# A nanobody against a DUF922 domain-containing protein

The surface this nanobody covers on its target, a DUF922 domain-containing protein from Sneathiella, combines a long helix, a neighbouring strand and nearby loops. The helix presents hydrophobic side chains interspersed with acidic ones, while the strand and loops offer small polar residues and exposed backbone.

Target sequence: MLHALFEVFFLGLLGSIAYLPSAQAATDAACRAIWKEPEVDIKVVSAAPSLDHGKSSDQIERIAKKSGFAKSSSHANLLGLTHSSTGPTLSAATNSQEVAPGKYCVRLDRVRLTIGSRKTNVYIDRKYRKSSCAYKTILAHEMEHVRINEQIVQDYMPKIRRELKERAAGIEPFYTKNPKKARRSIANRLLFELDPLLEEFNEARLRANDVIDTPEAYAATQAKCRDW

Starting nanobody: QVQLQESGGGLVQAGGSLRLSCAASGTINYSDVLGWYRQAPGKERELVASIRGFRRTNYADSVKGRFTISRDNAKNTVYLQMNSLKPEDTAVYYCAVEAYPWFGSVPEETYWGQGTQVTVSS

Predicted structure:
């Protein structure tokens, strides 16, 4: 289409003409002219942890074993478990103007990225009484996972905000026959462009949590109490 | 809740190609791990391919270089492009979605499709 847009409307000049913009190219410039810098909002969700003290070690281990690719459960002596439900989601809001029957000029108005923990469950084996040293020590360890996750979100926030602002601003207004499909395509494109940074963020989160889950770290945790 | 519907299976000659699709009801999140598994008669179900994010792919050795997994979150769909098909690829192919809250955490659920038959004739 763009190659066809460099074709000349001057039928009498086909043999010697300089290329002029087609009517389609001029129309595309008119749509791009409605550009406004989109608003970018990042919503950090940090739901308060829900404590579940009613499960056995076997039940907690089964929950942990459902873990896909993260960590071998054979590595850990599970004293407790932190299970977070977090996913980045991105929504786009657009402005569309019908410029001809069934033809719209679409501009990106707003982007919201939601990151963080929508639900966090902390599991502690029911055999540990709430007043015991073991219970308090396990709880403190699992709450450290919650703290680490929150810190990594904060550490990455400036990079994520900068990248999203830059990518969102680079989406020029364009023509479409289907504004709803265009909105979804913009959201998908923005997630695709963020993908390398979101992977870096997740790897940093995993590394930071692994530091407190080494055999040495577990041994130090168990040494805090005489009775387990 | 995610319901999964596979399509694109069928009968194909050796050396041919097929493209499997898996449409999800509900939203496939960025952090979900999407996969294709297969089970031949008398065999255990095996992982064929998986994808995390848009670029983190994993393939069984037997299909590397011939099969490509991809995802389209706008359509809630995952694909398996199967090229250079062999009789050994004959199996029921299953789509799976592992609902992860984030990469490397404990998955909340795994959802399975009903399966689609792929038959590769000599």
């Amino acid at each position: 289409m763009l190659h066809a847009l460099f074709e000349v409307f001057f039928l009498g000049l086909l043999g010697s003409i300089a290329y002029l913009p087609s009517a389609q190219a001029a129309t595309d410039a008119a749509c791009r002219a409605i550009w406004k810098e989109p608003e970018v909002d990042i919503k950090v969700v940090s739901a308060a942890p829900s404590l579940d003290h009613g499960k056995s070690s076997d039940q907690i281990e089964r929950i942990a074993k459902k873990s896909g690719f993260a960590k071998s459960s054979s590595h850990a002596n599970l004293l407790g478990l932190t299970h977070s439900s977090t996913g980045p989601t991105l929504s786009a809001a657009t402005n569309s103007q019908e410029v001809a029957p069934g033809k719209y000029c679409v501009r990106l108005d707003r982007v919201r990225l939601t990151i963080g923990s929508r639900k966090t469950n902390v599991y502690i084996d029911r055999k540990y009484r709430k007043s015991s040293c073991a219970y308090k020590t396990i709880l403190a360890h699992e709450m450290e996972h919650v703290r680490i996750n929150e810190q990594i979100v904060q550490d990455y926030m400036p990079k994520i905000r900068r990248e999203l602002k830059e990518r969102a601003a680079g989406i020029e207004p364009f023509y479409t026959k289907n504004p709803k499909k265009a909105r979804r395509s913009i959201a998908n494109r923005l997630l695709f462009e963020l993908d390398p940074l979101l992977e870096e963020f997740n790897e940093a989160r995993l590394r930071a949590n692994d530091v407190i889950d080494t055999p040495e770290a577990y041994a130090a945790t168990q040494a805090k109490c005489r009775d387990w | 809740q995610v319901q999964l519907q596979e399509s694109g299976g069928g009968l194909v000659q050796a050396g041919g190609s097929l493209r499997l699709s898996c449409a999800a009801s509900g939203t496939i999140n960025y952090s979900d791990v999407l996969g294709w598994y297969r089970q031949a008669p008398g065999k255990e179900r095996e992982l064929v391919a998986s994808i995390r994010g848009f670029r983190r792919t994993n393939y069984a050795d037997s299909v590397k270089g011939r099969f490509t997994i991809s995802r389209d979150n706008a359509k809630n769909t995952v694909y398996l492009q199967m090229n250079s098909l062999k009789p050994e690829d004959t199996a029921v192919y299953y789509c799976a979605v592992e609902a992860y809250p984030w990469f490397g955490s404990v998955p909340e659920e795994t959802y399975w499709g009903q399966g689609t038959q792929v038959t590769v004739s000599s």

All structures and outcomes here come from a model's predictions, and real binding may differ. Residues are numbered sequentially along each chain, without an antibody numbering scheme.

At the start, CDR1 and CDR2 sit mainly on the helix around target D195. CDR3 reaches from target N202 and R205, across H83 to P88, to K66 and S67. Each mutant is compared with the parent sequence, meaning the best design so far.

## CDR3 along the target's strand and helix

The substitution E108D shortens an acidic CDR3 side chain that hydrogen-bonds to target S85. Predicted affinity is essentially unchanged, and the parent sequence stays. The aspartate only grazes S85, which suggests that this hydrogen bond contributes little as long as the position remains acidic.

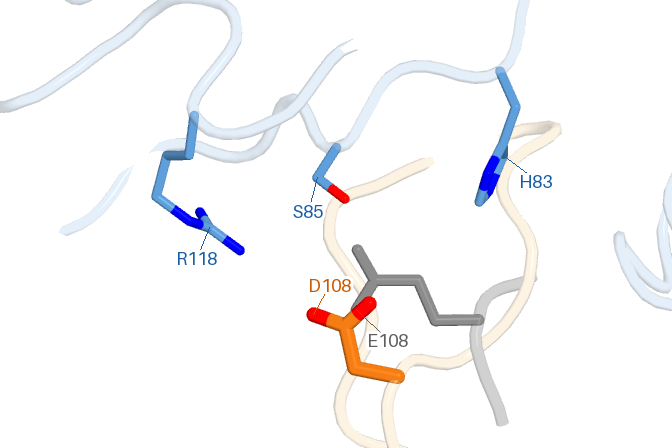
E108D near target H83, S85 and R118, with the old side chain in gray, the new one in orange and target residues in blue. Here and below, any dashes link polar atoms that lie close in one sampled model; the text follows the consensus of the predictions, so the two can differ.

W102Y exchanges one aromatic residue for another. The binder's tryptophan lies against target T86, G87, P88, F201 and N202, and its backbone hydrogen-bonds to that of T86. The modelled interface deteriorates, so W102 is retained. The mutant cannot be placed on the target with confidence. Tyrosine's smaller ring may be unable to span the space between loop and helix as the indole does.

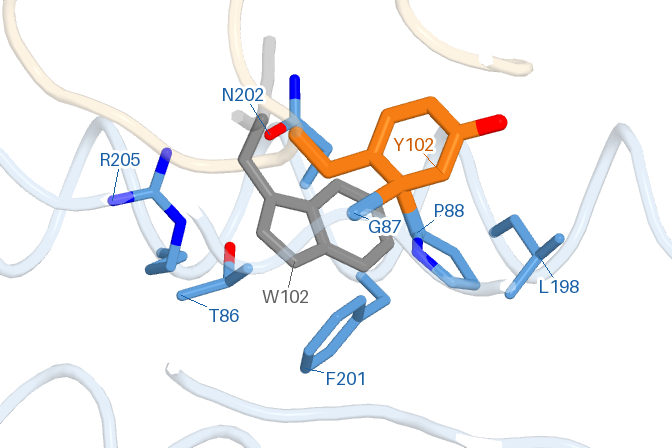
W102Y beside target T86, G87, P88, L198, F201, N202 and R205.

Next door, F103K puts a flexible, positively charged side chain in place of a ring that rests on target N202. The backbone of this binder residue also hydrogen-bonds to target R205. Predicted affinity is lower, and the substitution is dropped. No reliable binding arrangement emerges. Losing the flat ring is a plausible cause, and a positive charge near R205 could add to the cost.

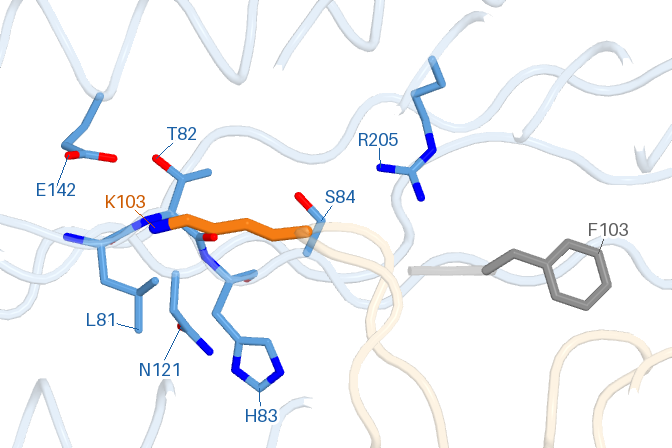
F103K overlaid on the parent's pose, with target L81, T82, H83, S84, N121, E142 and R205.

F103L replaces the same ring, the one against target N202, with a branched hydrocarbon. The modelled interface deteriorates here too, and phenylalanine stays. Again the binder's placement is uncertain. Since leucine is uncharged, repulsion cannot explain both results, and the position seems to need the size or flatness of the ring.

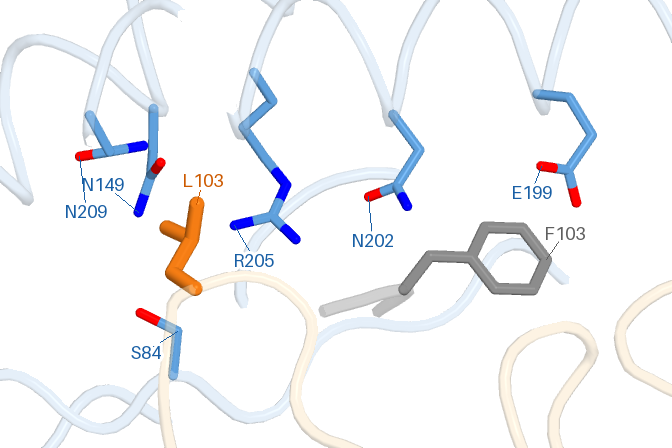
F103L overlaid on the parent's pose, with target S84, N149, E199, N202, R205 and N209.

## CDR3 beside target H83 and K66

V106P changes a binder valine that touches target I63, K66, S67 and H83 and makes a backbone hydrogen bond to H83. The modelled interface improves, and this mutant becomes the parent sequence. Proline packs only against H83, and the hydrogen bond from binder F103 to target R205 also disappears, so the contacts do not explain the gain. Proline restricts backbone rotation and may hold the loop in a shape that suits the target.

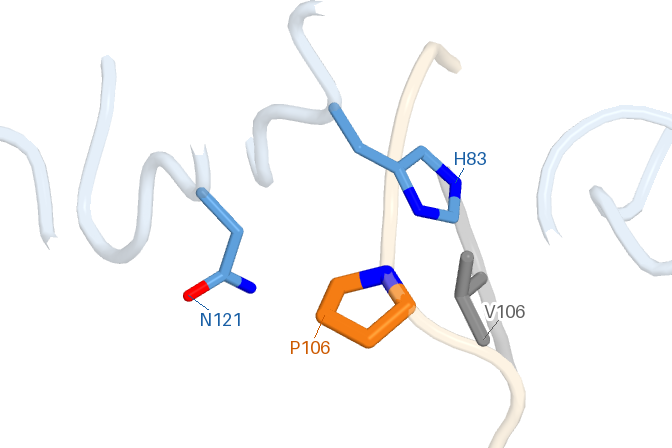
V106P near target H83 and N121, with the previous binder overlaid on the new pose.

T110V swaps a hydroxyl for a methyl group at a CDR3 position with no persistent target contact. Predicted affinity is higher, and V110 is carried forward with P106. The valine makes no lasting contact either, but the loop around it adjusts. Binder P106 gains packing against target A64 and a backbone hydrogen bond to H83, and binder P107 meets target S67, while binder P101 leaves target S85. The benefit is probably indirect, through the way CDR3 sits.

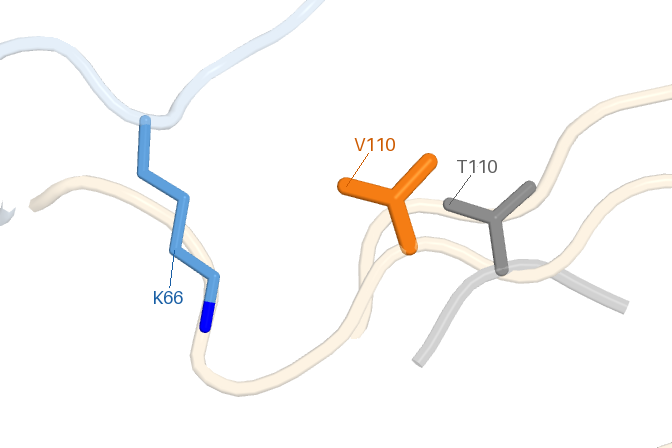
T110V with target K66 nearby.

P106A removes the binder's proline ring, which now lies against target A64, K66 and H83. The result is lower predicted affinity, so proline remains. Alanine keeps the A64 contact and the backbone hydrogen bond to H83 but loses the packing on K66 and H83. Valine also made broad contacts here and still gave way to proline, so the ring's shape and rigidity probably matter more than contact alone.

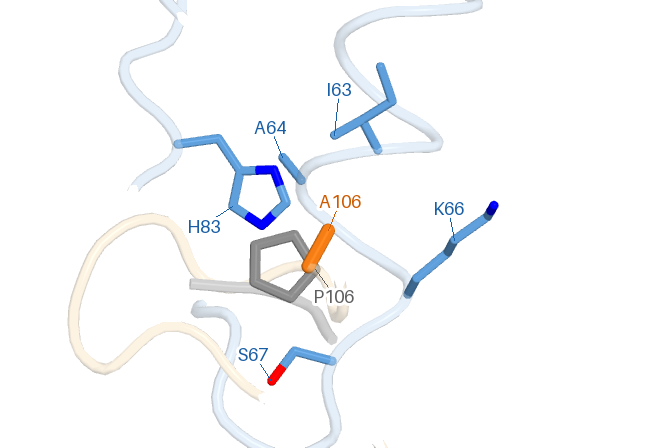
P106A among target I63, A64, K66, S67 and H83.

## CDR1 and CDR2 facing target F69 and the helix

G35E adds an acidic side chain at the end of CDR1, where the binder's glycine just brushes target F69. The modelled interface deteriorates sharply, and the glycine is kept. The model finds no dependable way to dock this mutant. Glutamate may crowd the space or bury a charge beside the nonpolar ring.

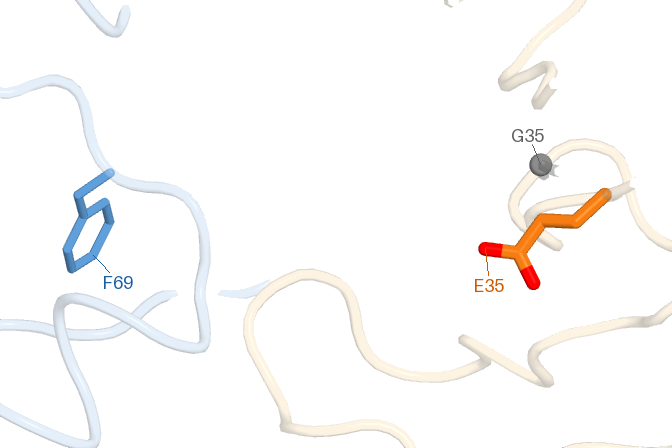
G35E next to target F69.

F54Y adds a hydroxyl to a CDR2 ring that nestles against target N188, L191, F192 and D195, with a backbone hydrogen bond to D195. Predicted affinity is much lower, and the parent sequence is unchanged. With no trustworthy complex to inspect, the reason is tentative: the hydroxyl may not fit against the helix, or may be shielded from water without a bonding partner.

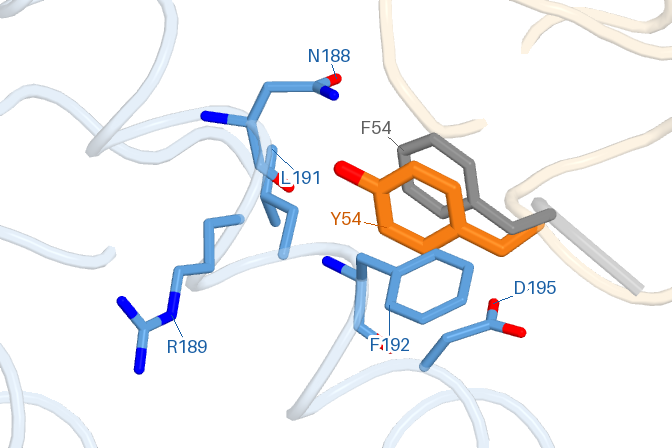
F54Y overlaid on the parent's pose, with target N188, R189, L191, F192 and D195.

## The two flanks of CDR3

E108R reverses the charge of the binder's glutamate, which at this stage touches and hydrogen-bonds to target S85 and makes a backbone hydrogen bond to K66. The modelled interface deteriorates greatly, so E108 stays. The mutant has no well-defined position on the target. Aspartate was tolerated with hardly any S85 contact, so the likelier trouble is arginine's bulk, or its positive charge near target K66 and K119.

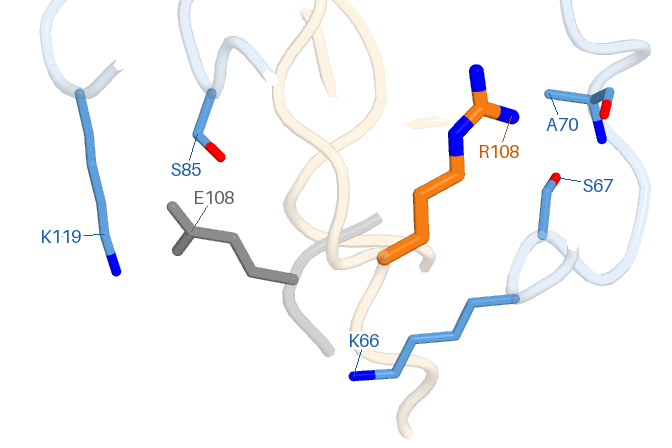
E108R overlaid on the parent's pose, with target K66, S67, A70, S85 and K119.

P101G replaces a binder proline that no longer holds any steady contact with the target. Predicted affinity is higher, and G101 joins the parent sequence. Glycine makes no stable contact itself, but binder S31 gains a hydrogen bond to the backbone of target P88. Extra backbone freedom just before W102 may let the loops settle more comfortably.

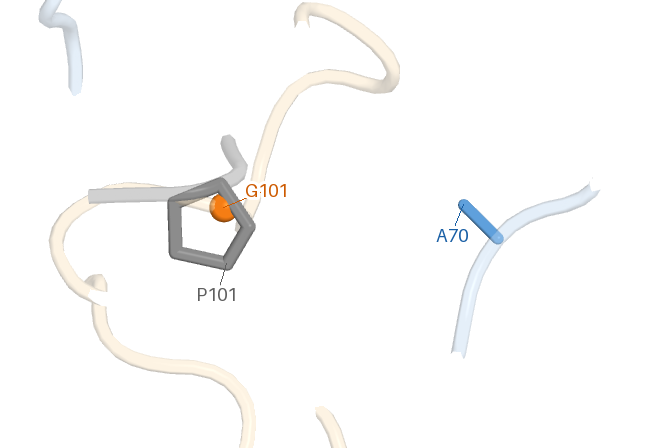
P101G with target A70 nearby.

A99P introduces a proline near the start of CDR3, where the alanine has no sustained target contact. The modelled interface improves, and this mutant takes over as the parent sequence. Proline also stays clear of the target, yet the binder shifts. Its R52, R56 and N58 now pack against target F69, while its L47 leaves that ring. The hydrogen bonds from binder S31 and E98 to the backbone of target P88 and G68, respectively, are lost. A stiffer loop base may favor this new seating, with CDR2 gathered around F69.

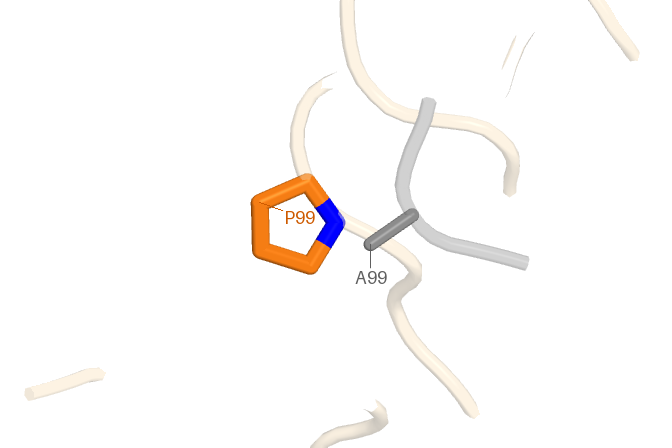
A99P, with no target residue close enough to be drawn.

## The helix around target D195

R55N shortens and neutralizes a CDR2 arginine that forms a salt bridge with target D195, lies against F192 and P196, and hydrogen-bonds to the F192 backbone. Predicted affinity is far lower, and arginine is retained. The model cannot settle on a bound arrangement. Asparagine probably lacks both the charge to pair with D195 and the length to lie along the helix.

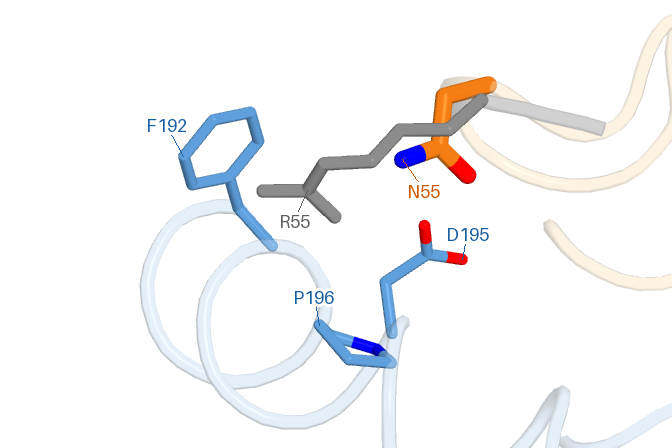
R55N overlaid on the parent's pose, with target F192, D195 and P196.

Y30V changes a CDR1 tyrosine that packs against target P88, L191, D195 and L198 and hydrogen-bonds to D195. The modelled interface deteriorates severely, so Y30 stays. This mutant's placement is also unreliable. Valine is likely too short to bridge the loop and the helix, and it has no hydroxyl to offer D195.

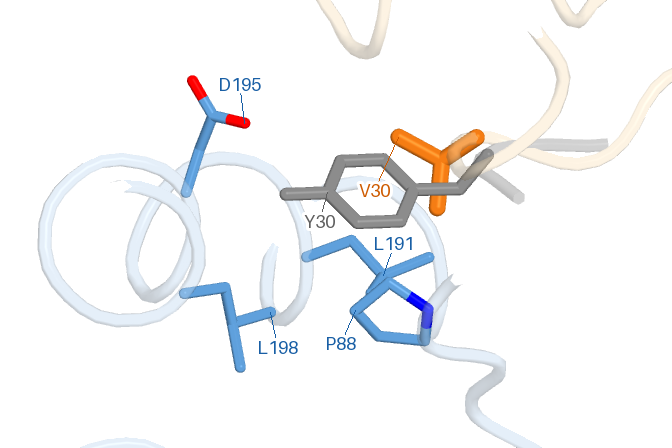
Y30V overlaid on the parent's pose, with target P88, L191, D195 and L198.

## The resulting complex

The best design carries A99P, P101G, V106P and T110V, all in CDR3. Its interface is modelled with confidence, and its predicted affinity is far higher than that of the starting nanobody.

Final nanobody: QVQLQESGGGLVQAGGSLRLSCAASGTINYSDVLGWYRQAPGKERELVASIRGFRRTNYADSVKGRFTISRDNAKNTVYLQMNSLKPEDTAVYYCAVEPYGWFGSPPEEVYWGQGTQVTVSS

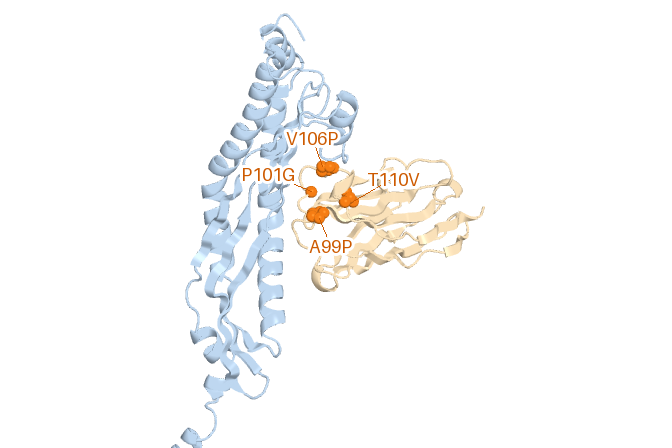
The whole final complex, with the target in pale blue, the binder in pale orange and side chains that differ from the start as orange spheres.

## What the target wants from a binder

Around target D195, the predictions favor binder Y30 for packing and a hydrogen bond, F54 for a nonpolar ring against L191 and F192, and R55 for a long, positive side chain. Between target T86 to P88 and the helix near N202, they favor large aromatics, W102 and F103.

The final model also pairs binder R52 and R56 with target E199, E203 and F69, and binder E98 and E109 with target K66 and K119, respectively. Binder Y100 lies along target S85 to T89. None of these binder positions is tested by substitution.

Within CDR3, the favored changes appear to tune loop shape: proline at 99 and 106, glycine at 101 and valine at 110. Of these, only P106 steadily touches the target. Position 108 accepts either acidic residue.

The predictions argue against smaller side chains at binder positions 30, 55 and 102, lysine or leucine at 103, alanine at 106, an added hydroxyl at 54, glutamate at 35 and arginine at 108.